# Mutating a minibinder against the Yae1 N-terminal region

Target, the N-terminal region of essential protein Yae1 from Thermodesulfobacteriota: MMESVAYEMIKKEGYEEGLQRGMQQGMQQGMQQGMQQGMQQGLQQGMLADAREMVLEALDERFGLIPRDLEERIMAIDSRRQIKGLLRHALRAQSLDEFRKALS

Starting binder, a 90-residue minibinder: SAKEDVLEAFLDIPDYLDETMKARNSTEIPKAIMREIAADFTKKISKVLPEEDVNEFEASVGELDANGSGTVSIGEFVKAALKAALAVLK

A model of the two together, with the target as the first chain:
Amino acid sequence: MMESVAYEMIKKEGYEEGLQRGMQQGMQQGMQQGMQQGMQQGLQQGMLADAREMVLEALDERFGLIPRDLEERIMAIDSRRQIKGLLRHALRAQSLDEFRKALS
Amino acid sequence: SAKEDVLEAFLDIPDYLDETMKARNSTEIPKAIMREIAADFTKKISKVLPEEDVNEFEASVGELDANGSGTVSIGEFVKAALKAALAVLK
Repeated sequence: MMESVAYEMIKKEGYEEGLQRGMQQGMQQGMQQGMQQGMQQGLQQGMLADAREMVLEALDERFGLIPRDLEERIMAIDSRRQIKGLLRHALRAQSLDEFRKALS
Repeated sequence: SAKEDVLEAFLDIPDYLDETMKARNSTEIPKAIMREIAADFTKKISKVLPEEDVNEFEASVGELDANGSGTVSIGEFVKAALKAALAVLK
């Protein structure tokens, strides 16, 4: 009877310690992942804004006035891959009409 | 061609900086990294652009190098490089 009670107490203590360590470790990993994801999202958003601005600056320098509908389409792009490809087109297109084809 | 080399070098800068920023978890780059990229870019634009335009790029980098707390805004540096790349197209 006394040895059986001691066994159950040890088993309960081991369970509680494992649960507490698992929760603490999970909370630490969750905070670390959340901080890293937040920094990565902020980094991506900053780079996206810079890329859009560079496209608009390149078009303005090369072709002058940018139609509002074109500016709005460029500012609506949320894909960094797409907007970086557009920067290449903004530097290489021979006309604004040629650049518009890259948006399609 | 030397003109094409400048345009490709410029287009590589955002990709290089994106990778560097991810490795450092930062929206800014160390001035040492900026100086390294700027030196390489200056070498390429010197083959194509007149001295006045090369000097303008170097002055812009110098202002960024003099400002800040040991780091530089990626946006400001890339804008300086874009201005030089656009000069190649003129």

The target site was helical, with a nonpolar stretch formed by Met39, Leu43, Met47, Met54, Ala58, Leu87 and Leu91. Around it lay Gln40 and Gln44, the acidic Glu57 and Glu61, and the basic Arg62, Arg80, Lys84, Arg88 and Arg92. The binder met this surface mainly with helices 1 and 4.

All structures and binding effects here are computed predictions, not experimental findings. Each mutant was made from, and compared with, the best design so far, called the parent sequence.

## 1. Glu8→Thr

Glu8, on binder helix 1, formed salt bridges with target Arg88 and Arg92. Its threonine mutant was about as good a predicted binder as the parent sequence, which was retained. Thr8 only grazed Arg92, suggesting that these charge pairs contributed little.

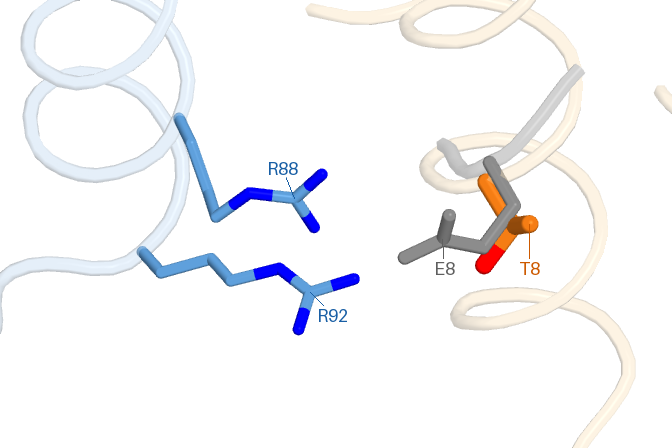
Glu8→Thr beside target Arg88 and Arg92, with the old side chain gray, the new one orange and target residues blue. Each close-up shows one of several predicted models, with close polar atoms joined by dashes; the discussion ignores those that don't recur across predictions.

## 2. Pro14→His and Ala80→Val

Binder Pro14, in helix 1, brushed target Lys84, while binder Ala80, in helix 4, had no persistent target contact. The mutant was a far better predicted binder and became the parent sequence. His14 packed against target Met54, whereas Val80 stayed off the interface. Histidine may have both filled space and relieved a helix strained by proline, but an internal contribution from Val80 could not be excluded.

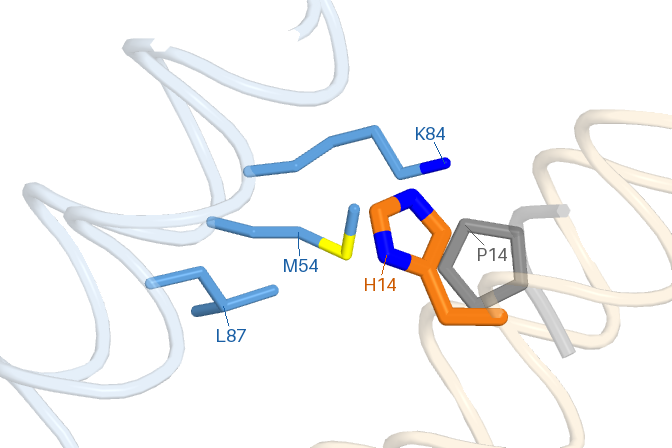
Pro14→His with target Met54, Lys84 and Leu87.

## 3. Phe10→Arg and Asp15→Glu

On binder helix 1, Phe10 rested against target Leu91 and Asp15 paired with target Lys84. Changing both gave a far poorer predicted binder, which was discarded. The model could not place it reliably, so its contacts were unknown. Putting a charge against a nonpolar patch seemed the likelier problem, though the longer acid might also have mattered.

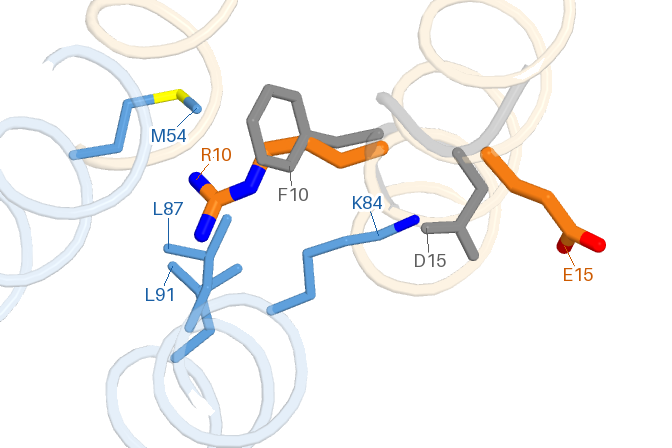
Phe10→Arg and Asp15→Glu, overlaid on the earlier pose, with target Met54, Lys84, Leu87 and Leu91.

## 4. Leu86→Phe

Leu86, on binder helix 4, lay against target Glu57, Ala58 and Glu61. With phenylalanine there, the design was a far poorer predicted binder and was dropped. The ring kept those neighbours and reached target Leu91, but binder Glu4 lost its salt bridge to target Arg92, and binder Lys90 its packing on Glu61. The ring was probably too bulky for the helices to seat as before.

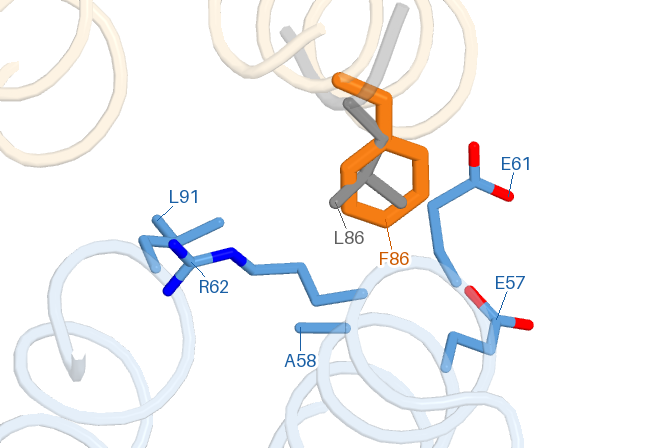
Leu86→Phe among target Glu57, Ala58, Glu61, Arg62 and Leu91.

## 5. Glu8→Lys and Ser26→Asn

Binder Glu8 paired with target Arg88 and Arg92, and Ser26, in a binder loop, lightly touched target Leu43. Predicted binding was essentially unchanged, and the parent sequence stood. Lys8 made no lasting contact, and Asn26 stayed as marginal as serine. Even charge reversal was tolerated, perhaps because lysine could turn toward solvent.

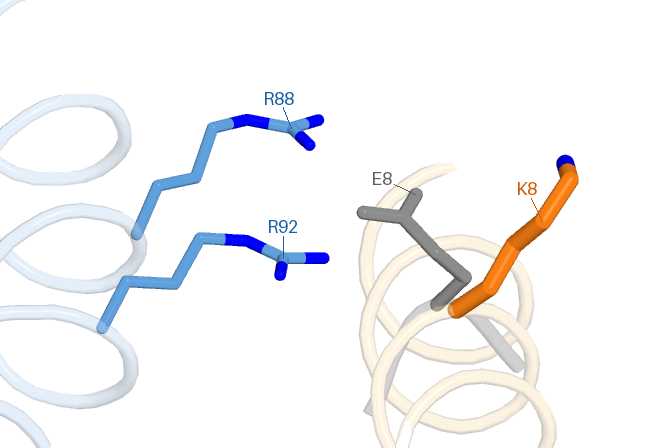
Glu8→Lys near target Arg88 and Arg92.

## 6. Val78→Ala

Val78, on binder helix 4, packed against target Met54. The alanine mutant was neither a better nor a poorer predicted binder and was not kept. Ala78 still touched Met54, and binder Phe10 now did too, which may have made up for the lost bulk.

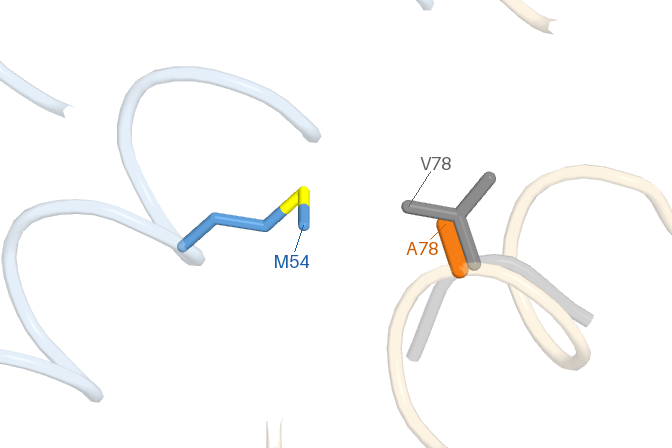
Val78→Ala against target Met54.

## 7. Leu7→Ile and Phe10→Tyr

In binder helix 1, Leu7 skimmed target Leu91 and Arg92, and Phe10 leaned on Leu91. This mutant proved a poorer predicted binder and was set aside. Both new residues packed on Leu91, while binder Glu8 lost its pairing with target Arg88. The contacts offered no clear explanation; a hydroxyl in nonpolar surroundings or a β-branched residue in the helix could have been responsible.

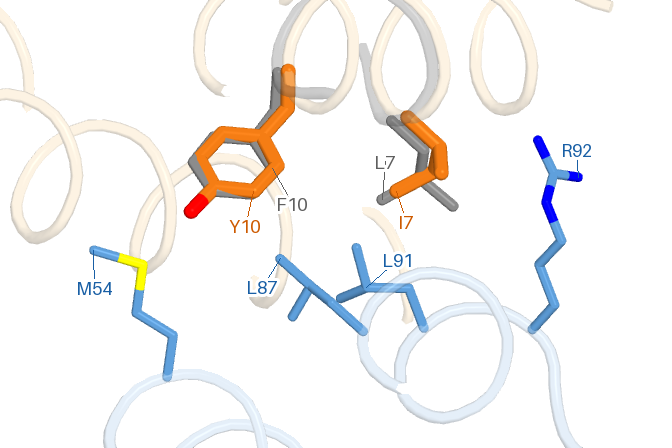
Leu7→Ile and Phe10→Tyr with target Met54, Leu87, Leu91 and Arg92.

## 8. Asp18→Glu and Met21→Ala

Further along binder helix 1, Asp18 packed on target Met47 and formed salt bridges with Arg80 and Lys84, while binder Met21 covered target Leu43 and Met47. The result was a better predicted binder, and both mutations entered the parent sequence. Glu18 had the same partners as aspartate, and Ala21 touched only Leu43. The gain was not evident from the contacts, although better helix propensity or less crowding near Met47 was plausible.

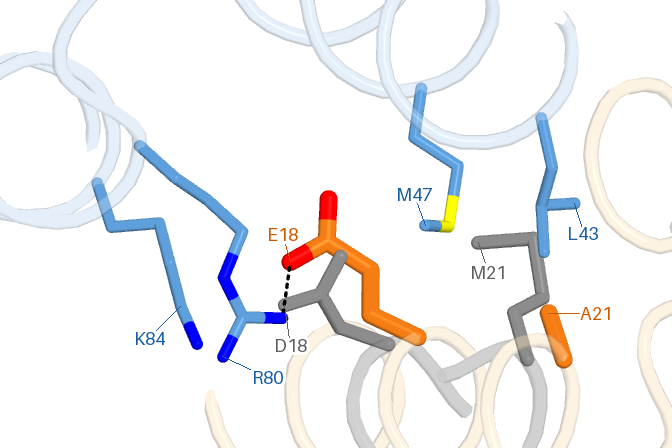
Asp18→Glu and Met21→Ala with target Leu43, Met47, Arg80 and Lys84.

## 9. Leu82→Tyr

Leu82, on binder helix 4, sat against target Met54 and Glu57. Tyrosine made a poorer predicted binder and was not adopted. Tyr82 kept those contacts, hydrogen-bonded to the Met54 backbone and reached target Leu87. However, binder Phe10 and Leu89 came off target Leu91, and binder Leu86 came off Glu61. The larger side chain apparently made its contacts at its neighbours' expense.

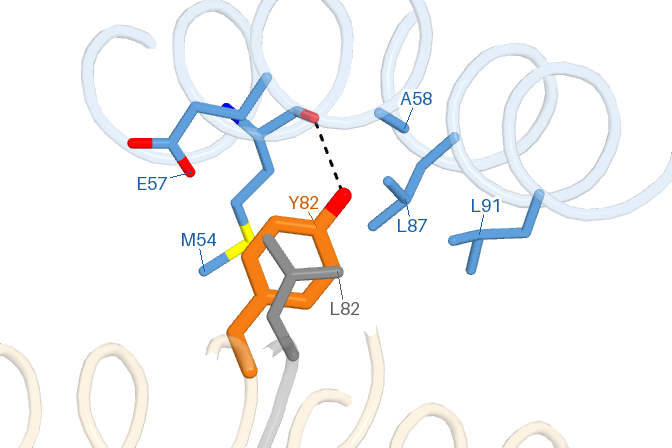
Leu82→Tyr among target Met54, Glu57, Ala58, Leu87 and Leu91.

## 10. Glu8→Gln and Leu82→Arg

These mutations replaced binder Glu8, the partner of target Arg88 and Arg92, and binder Leu82, which packed on target Met54 and Glu57. The mutant was a far poorer predicted binder and was rejected. It adopted a different pose, with Arg82 salt-bridged to target Asp50 and Gln8 hydrogen-bonded to the backbone of target Lys84. Given the tolerance already seen at position 8, a charge displacing leucine from Met54 was the likelier cause.

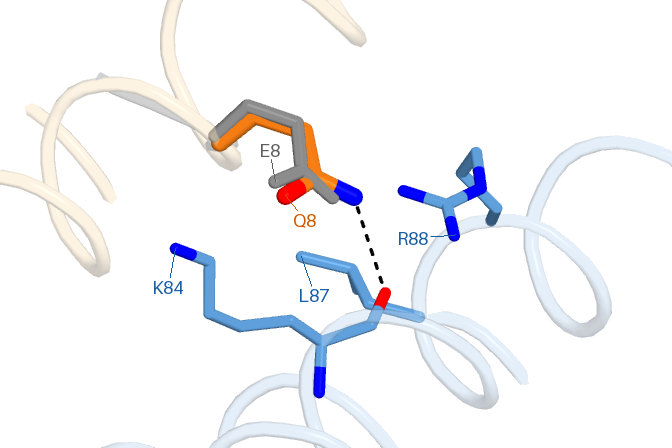
Glu8→Gln with target Lys84, Leu87 and Arg88, the old binder superposed on the new pose.

## 11. Lys22→Leu

Lys22, on binder helix 1, packed against target Met47, with its positive charge close to target Arg80. A better predicted binder resulted, and Leu22 joined the parent sequence. It kept the Met47 contact and made a backbone hydrogen bond to target Gln40. Binder Asn25 also gained contacts with target Met39 and Gln40, and binder Glu18 packed on Lys84. Removing the repulsion probably let this end of the helix settle.

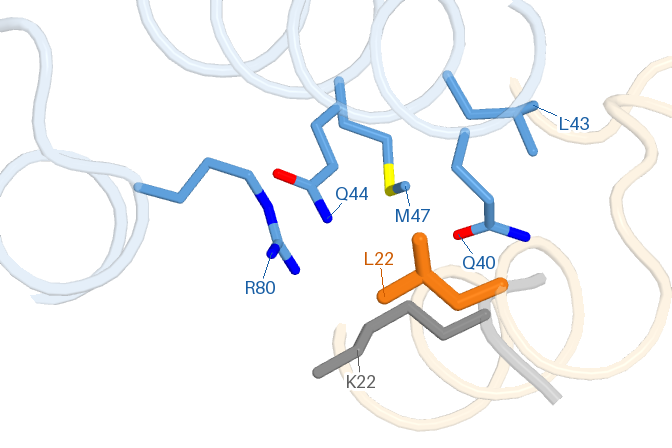
Lys22→Leu with target Gln40, Leu43, Gln44, Met47 and Arg80.

## 12. Glu4→Asp and Leu86→Gln

Binder Glu4, early in helix 1, paired with target Arg92, and binder Leu86 now nestled against target Ala58, Glu61 and Arg62. The double mutant was a poorer predicted binder, so the parent sequence stayed. Asp4 preserved the salt bridge, but Gln86 held only Glu61, and binder Leu11 lost target Leu91. Reduced nonpolar packing at position 86 was a reasonable explanation, though it was not tested alone.

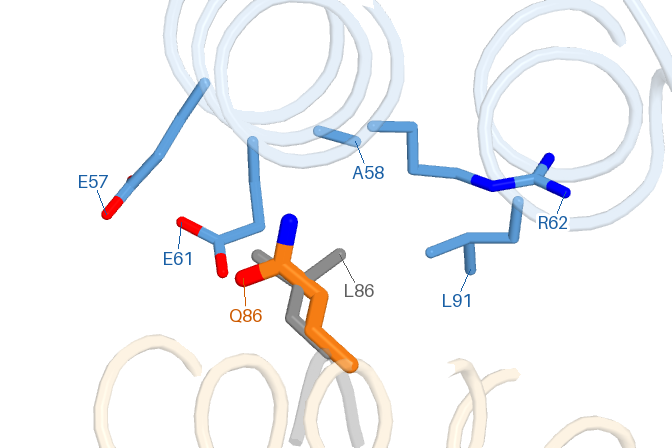
Leu86→Gln with target Glu57, Ala58, Glu61, Arg62 and Leu91.

## 13. Leu7→Val and Glu18→Asp

Binder Leu7 lay just within reach of target Leu91 and Arg92; binder Glu18 engaged target Met47, Arg80 and Lys84. Shortening both gave a comparable predicted binder, which was not carried forward. Val7 packed on Leu91 and Arg92, and Asp18 retained the salt bridges. The hydrogen bonds from binder Leu22 and Asn25 to target Gln40 disappeared at no evident net cost.

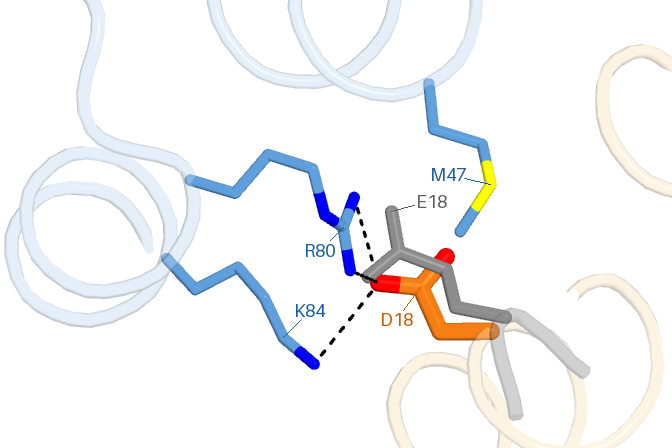
Glu18→Asp with target Met47, Arg80 and Lys84.

## 14. Asn25→Ser

Asn25, in the loop after binder helix 1, packed on target Met39 and Gln40 and hydrogen-bonded to the latter. Serine left predicted binding about level, and asparagine was retained. Ser25 kept the hydrogen bond without the packing, so a small polar group seemed sufficient here.

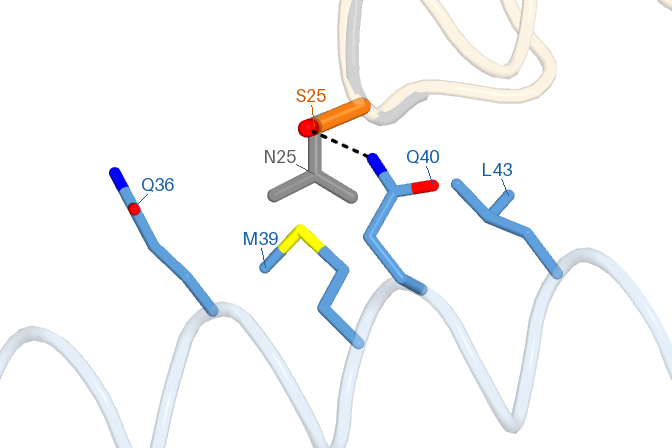
Asn25→Ser with target Gln36, Met39, Gln40 and Leu43.

## 15. Glu8→Gln

Binder Glu8 still bridged target Arg88 and Arg92. Its amide counterpart was an equally good predicted binder, near enough, and the parent sequence was unchanged. Gln8 hydrogen-bonded to Arg92. This tolerance, albeit in a later background, further implicated binder Arg82 in mutant 10.

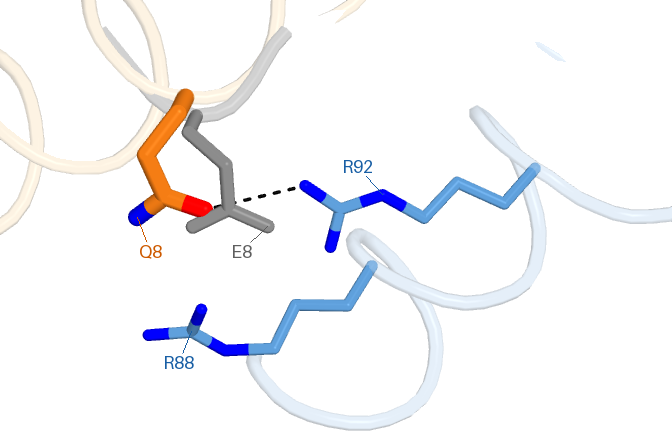
Glu8→Gln beside target Arg88 and Arg92.

## 16. Glu4→Met and Leu82→Ala

Binder Glu4 formed a salt bridge with target Arg92, and binder Leu82 rested on target Met54. Together the mutations produced a far poorer predicted binder, which was discarded. Met4 hardly reached Arg92. Ala82 still touched Met54, but the pose shifted, taking binder Phe10 and Leu11 off target Leu91 and binder His14 off Met54. Since the Glu4 salt bridge had lapsed harmlessly in mutant 13, lost bulk at position 82 was the stronger suspect.

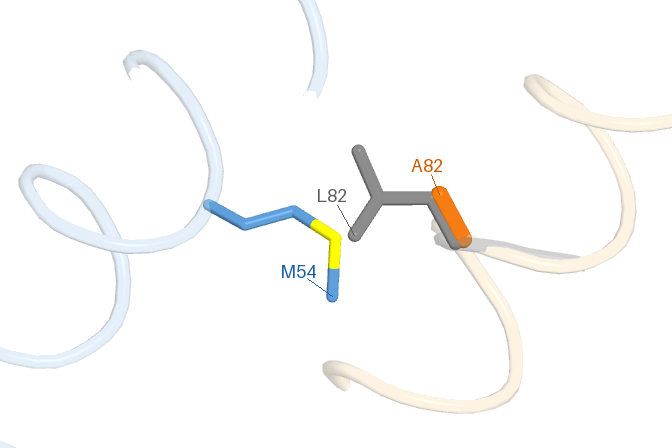
Leu82→Ala with target Met54, the old binder superposed on the new pose.

## 17. Glu18→Asp and Ala85→Val

Binder Glu18 contacted target Met47, Arg80 and Lys84, whereas Ala85, on binder helix 4, had no regular partner. This mutant roughly matched the parent sequence as a predicted binder and did not replace it. Asp18 again kept the salt bridges. Val85 gained target Leu91 as binder Leu11 lost it, possibly an even trade. The repeated tolerance of aspartate hinted that Met21→Ala had mattered more in mutant 8.

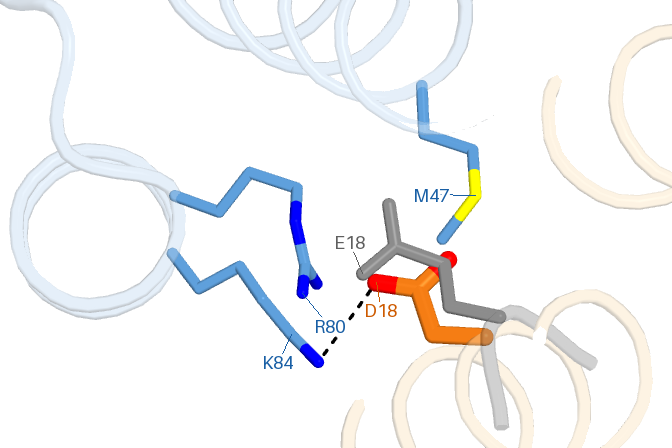
Glu18→Asp beside target Met47, Arg80 and Lys84.

## 18. Lys90→Arg

Lys90, the binder's C-terminal residue, had no stable target contact in this background. Arginine made no appreciable difference to predicted binding and was not kept. It only brushed target Glu61, presumably because the chain end was too mobile to hold a salt bridge.

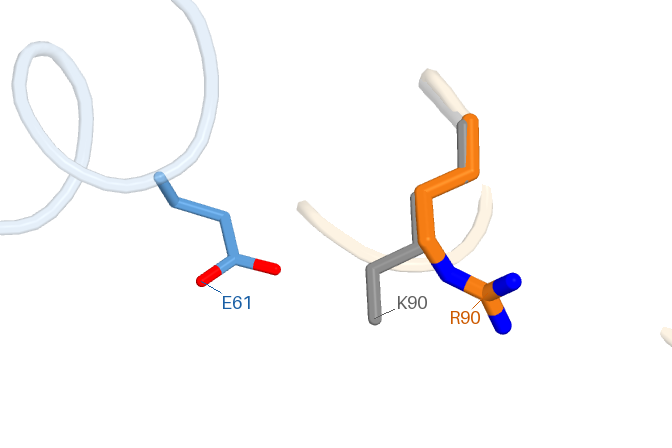
Lys90→Arg near target Glu61.

## 19. Leu11→Gln and Leu22→Asn

On binder helix 1, Leu11 packed against target Leu87, Arg88 and Leu91, while Leu22 touched target Met47 and made a backbone hydrogen bond to Gln40. The mutant was a similar predicted binder, and the parent sequence remained. Gln11 packed on Arg88 and hydrogen-bonded to target Arg92; Asn22 hydrogen-bonded to target Gln40 and Gln44. These polar contacts may have offset the lost packing, consistent with position 22 chiefly needing to shed its positive charge.

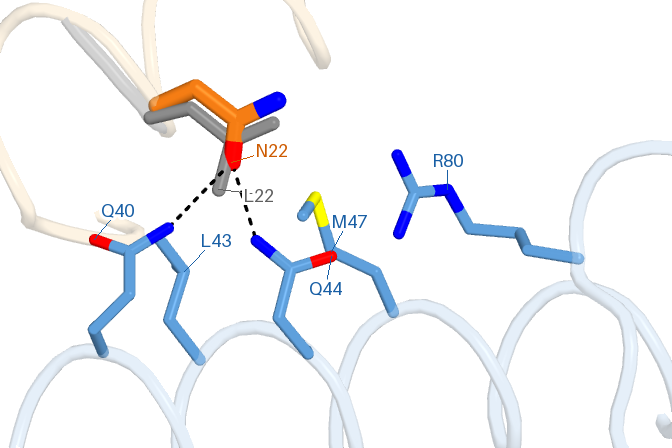
Leu22→Asn with target Gln40, Leu43, Gln44, Met47 and Arg80.

## The best design

Mutant 11 was the best overall, carrying Pro14→His, Asp18→Glu, Met21→Ala, Lys22→Leu and Ala80→Val. It was a far better predicted binder than the starting design, with a confidently modelled interface.

Final sequence: SAKEDVLEAFLDIHDYLEETALARNSTEIPKAIMREIAADFTKKISKVLPEEDVNEFEASVGELDANGSGTVSIGEFVKVALKAALAVLK

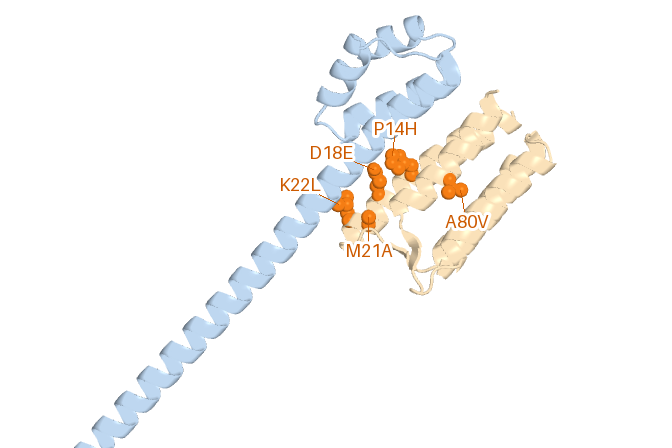
The final complex, with the target pale blue, the binder pale orange and side chains that differ from the start as orange spheres.

## What this target wants

The predictions favored well-fitted nonpolar side chains across target Met54, Ala58 and Leu91. Leucine suited binder positions 82 and 86, and phenylalanine position 10, with His14 and Leu89 completing the patch. Aromatic replacements at 82 or 86 were poorer despite reaching additional residues. Mutants with arginine at 10 or 82, tyrosine at 10, alanine at 82 or glutamine at 86 were also poorer, although each carried a second mutation.

Near target Met47, Arg80 and Lys84, the preferred designs had either acid at binder position 18, a small residue at 21 and an uncharged one at 22. They also retained Asp15 opposite Lys84. Binder positions 8, 25, 78 and 90 tolerated the substitutions tried. Overall, the predictions favored preserving the central fit and keeping positive charge away from target Arg80 over simply adding contacts.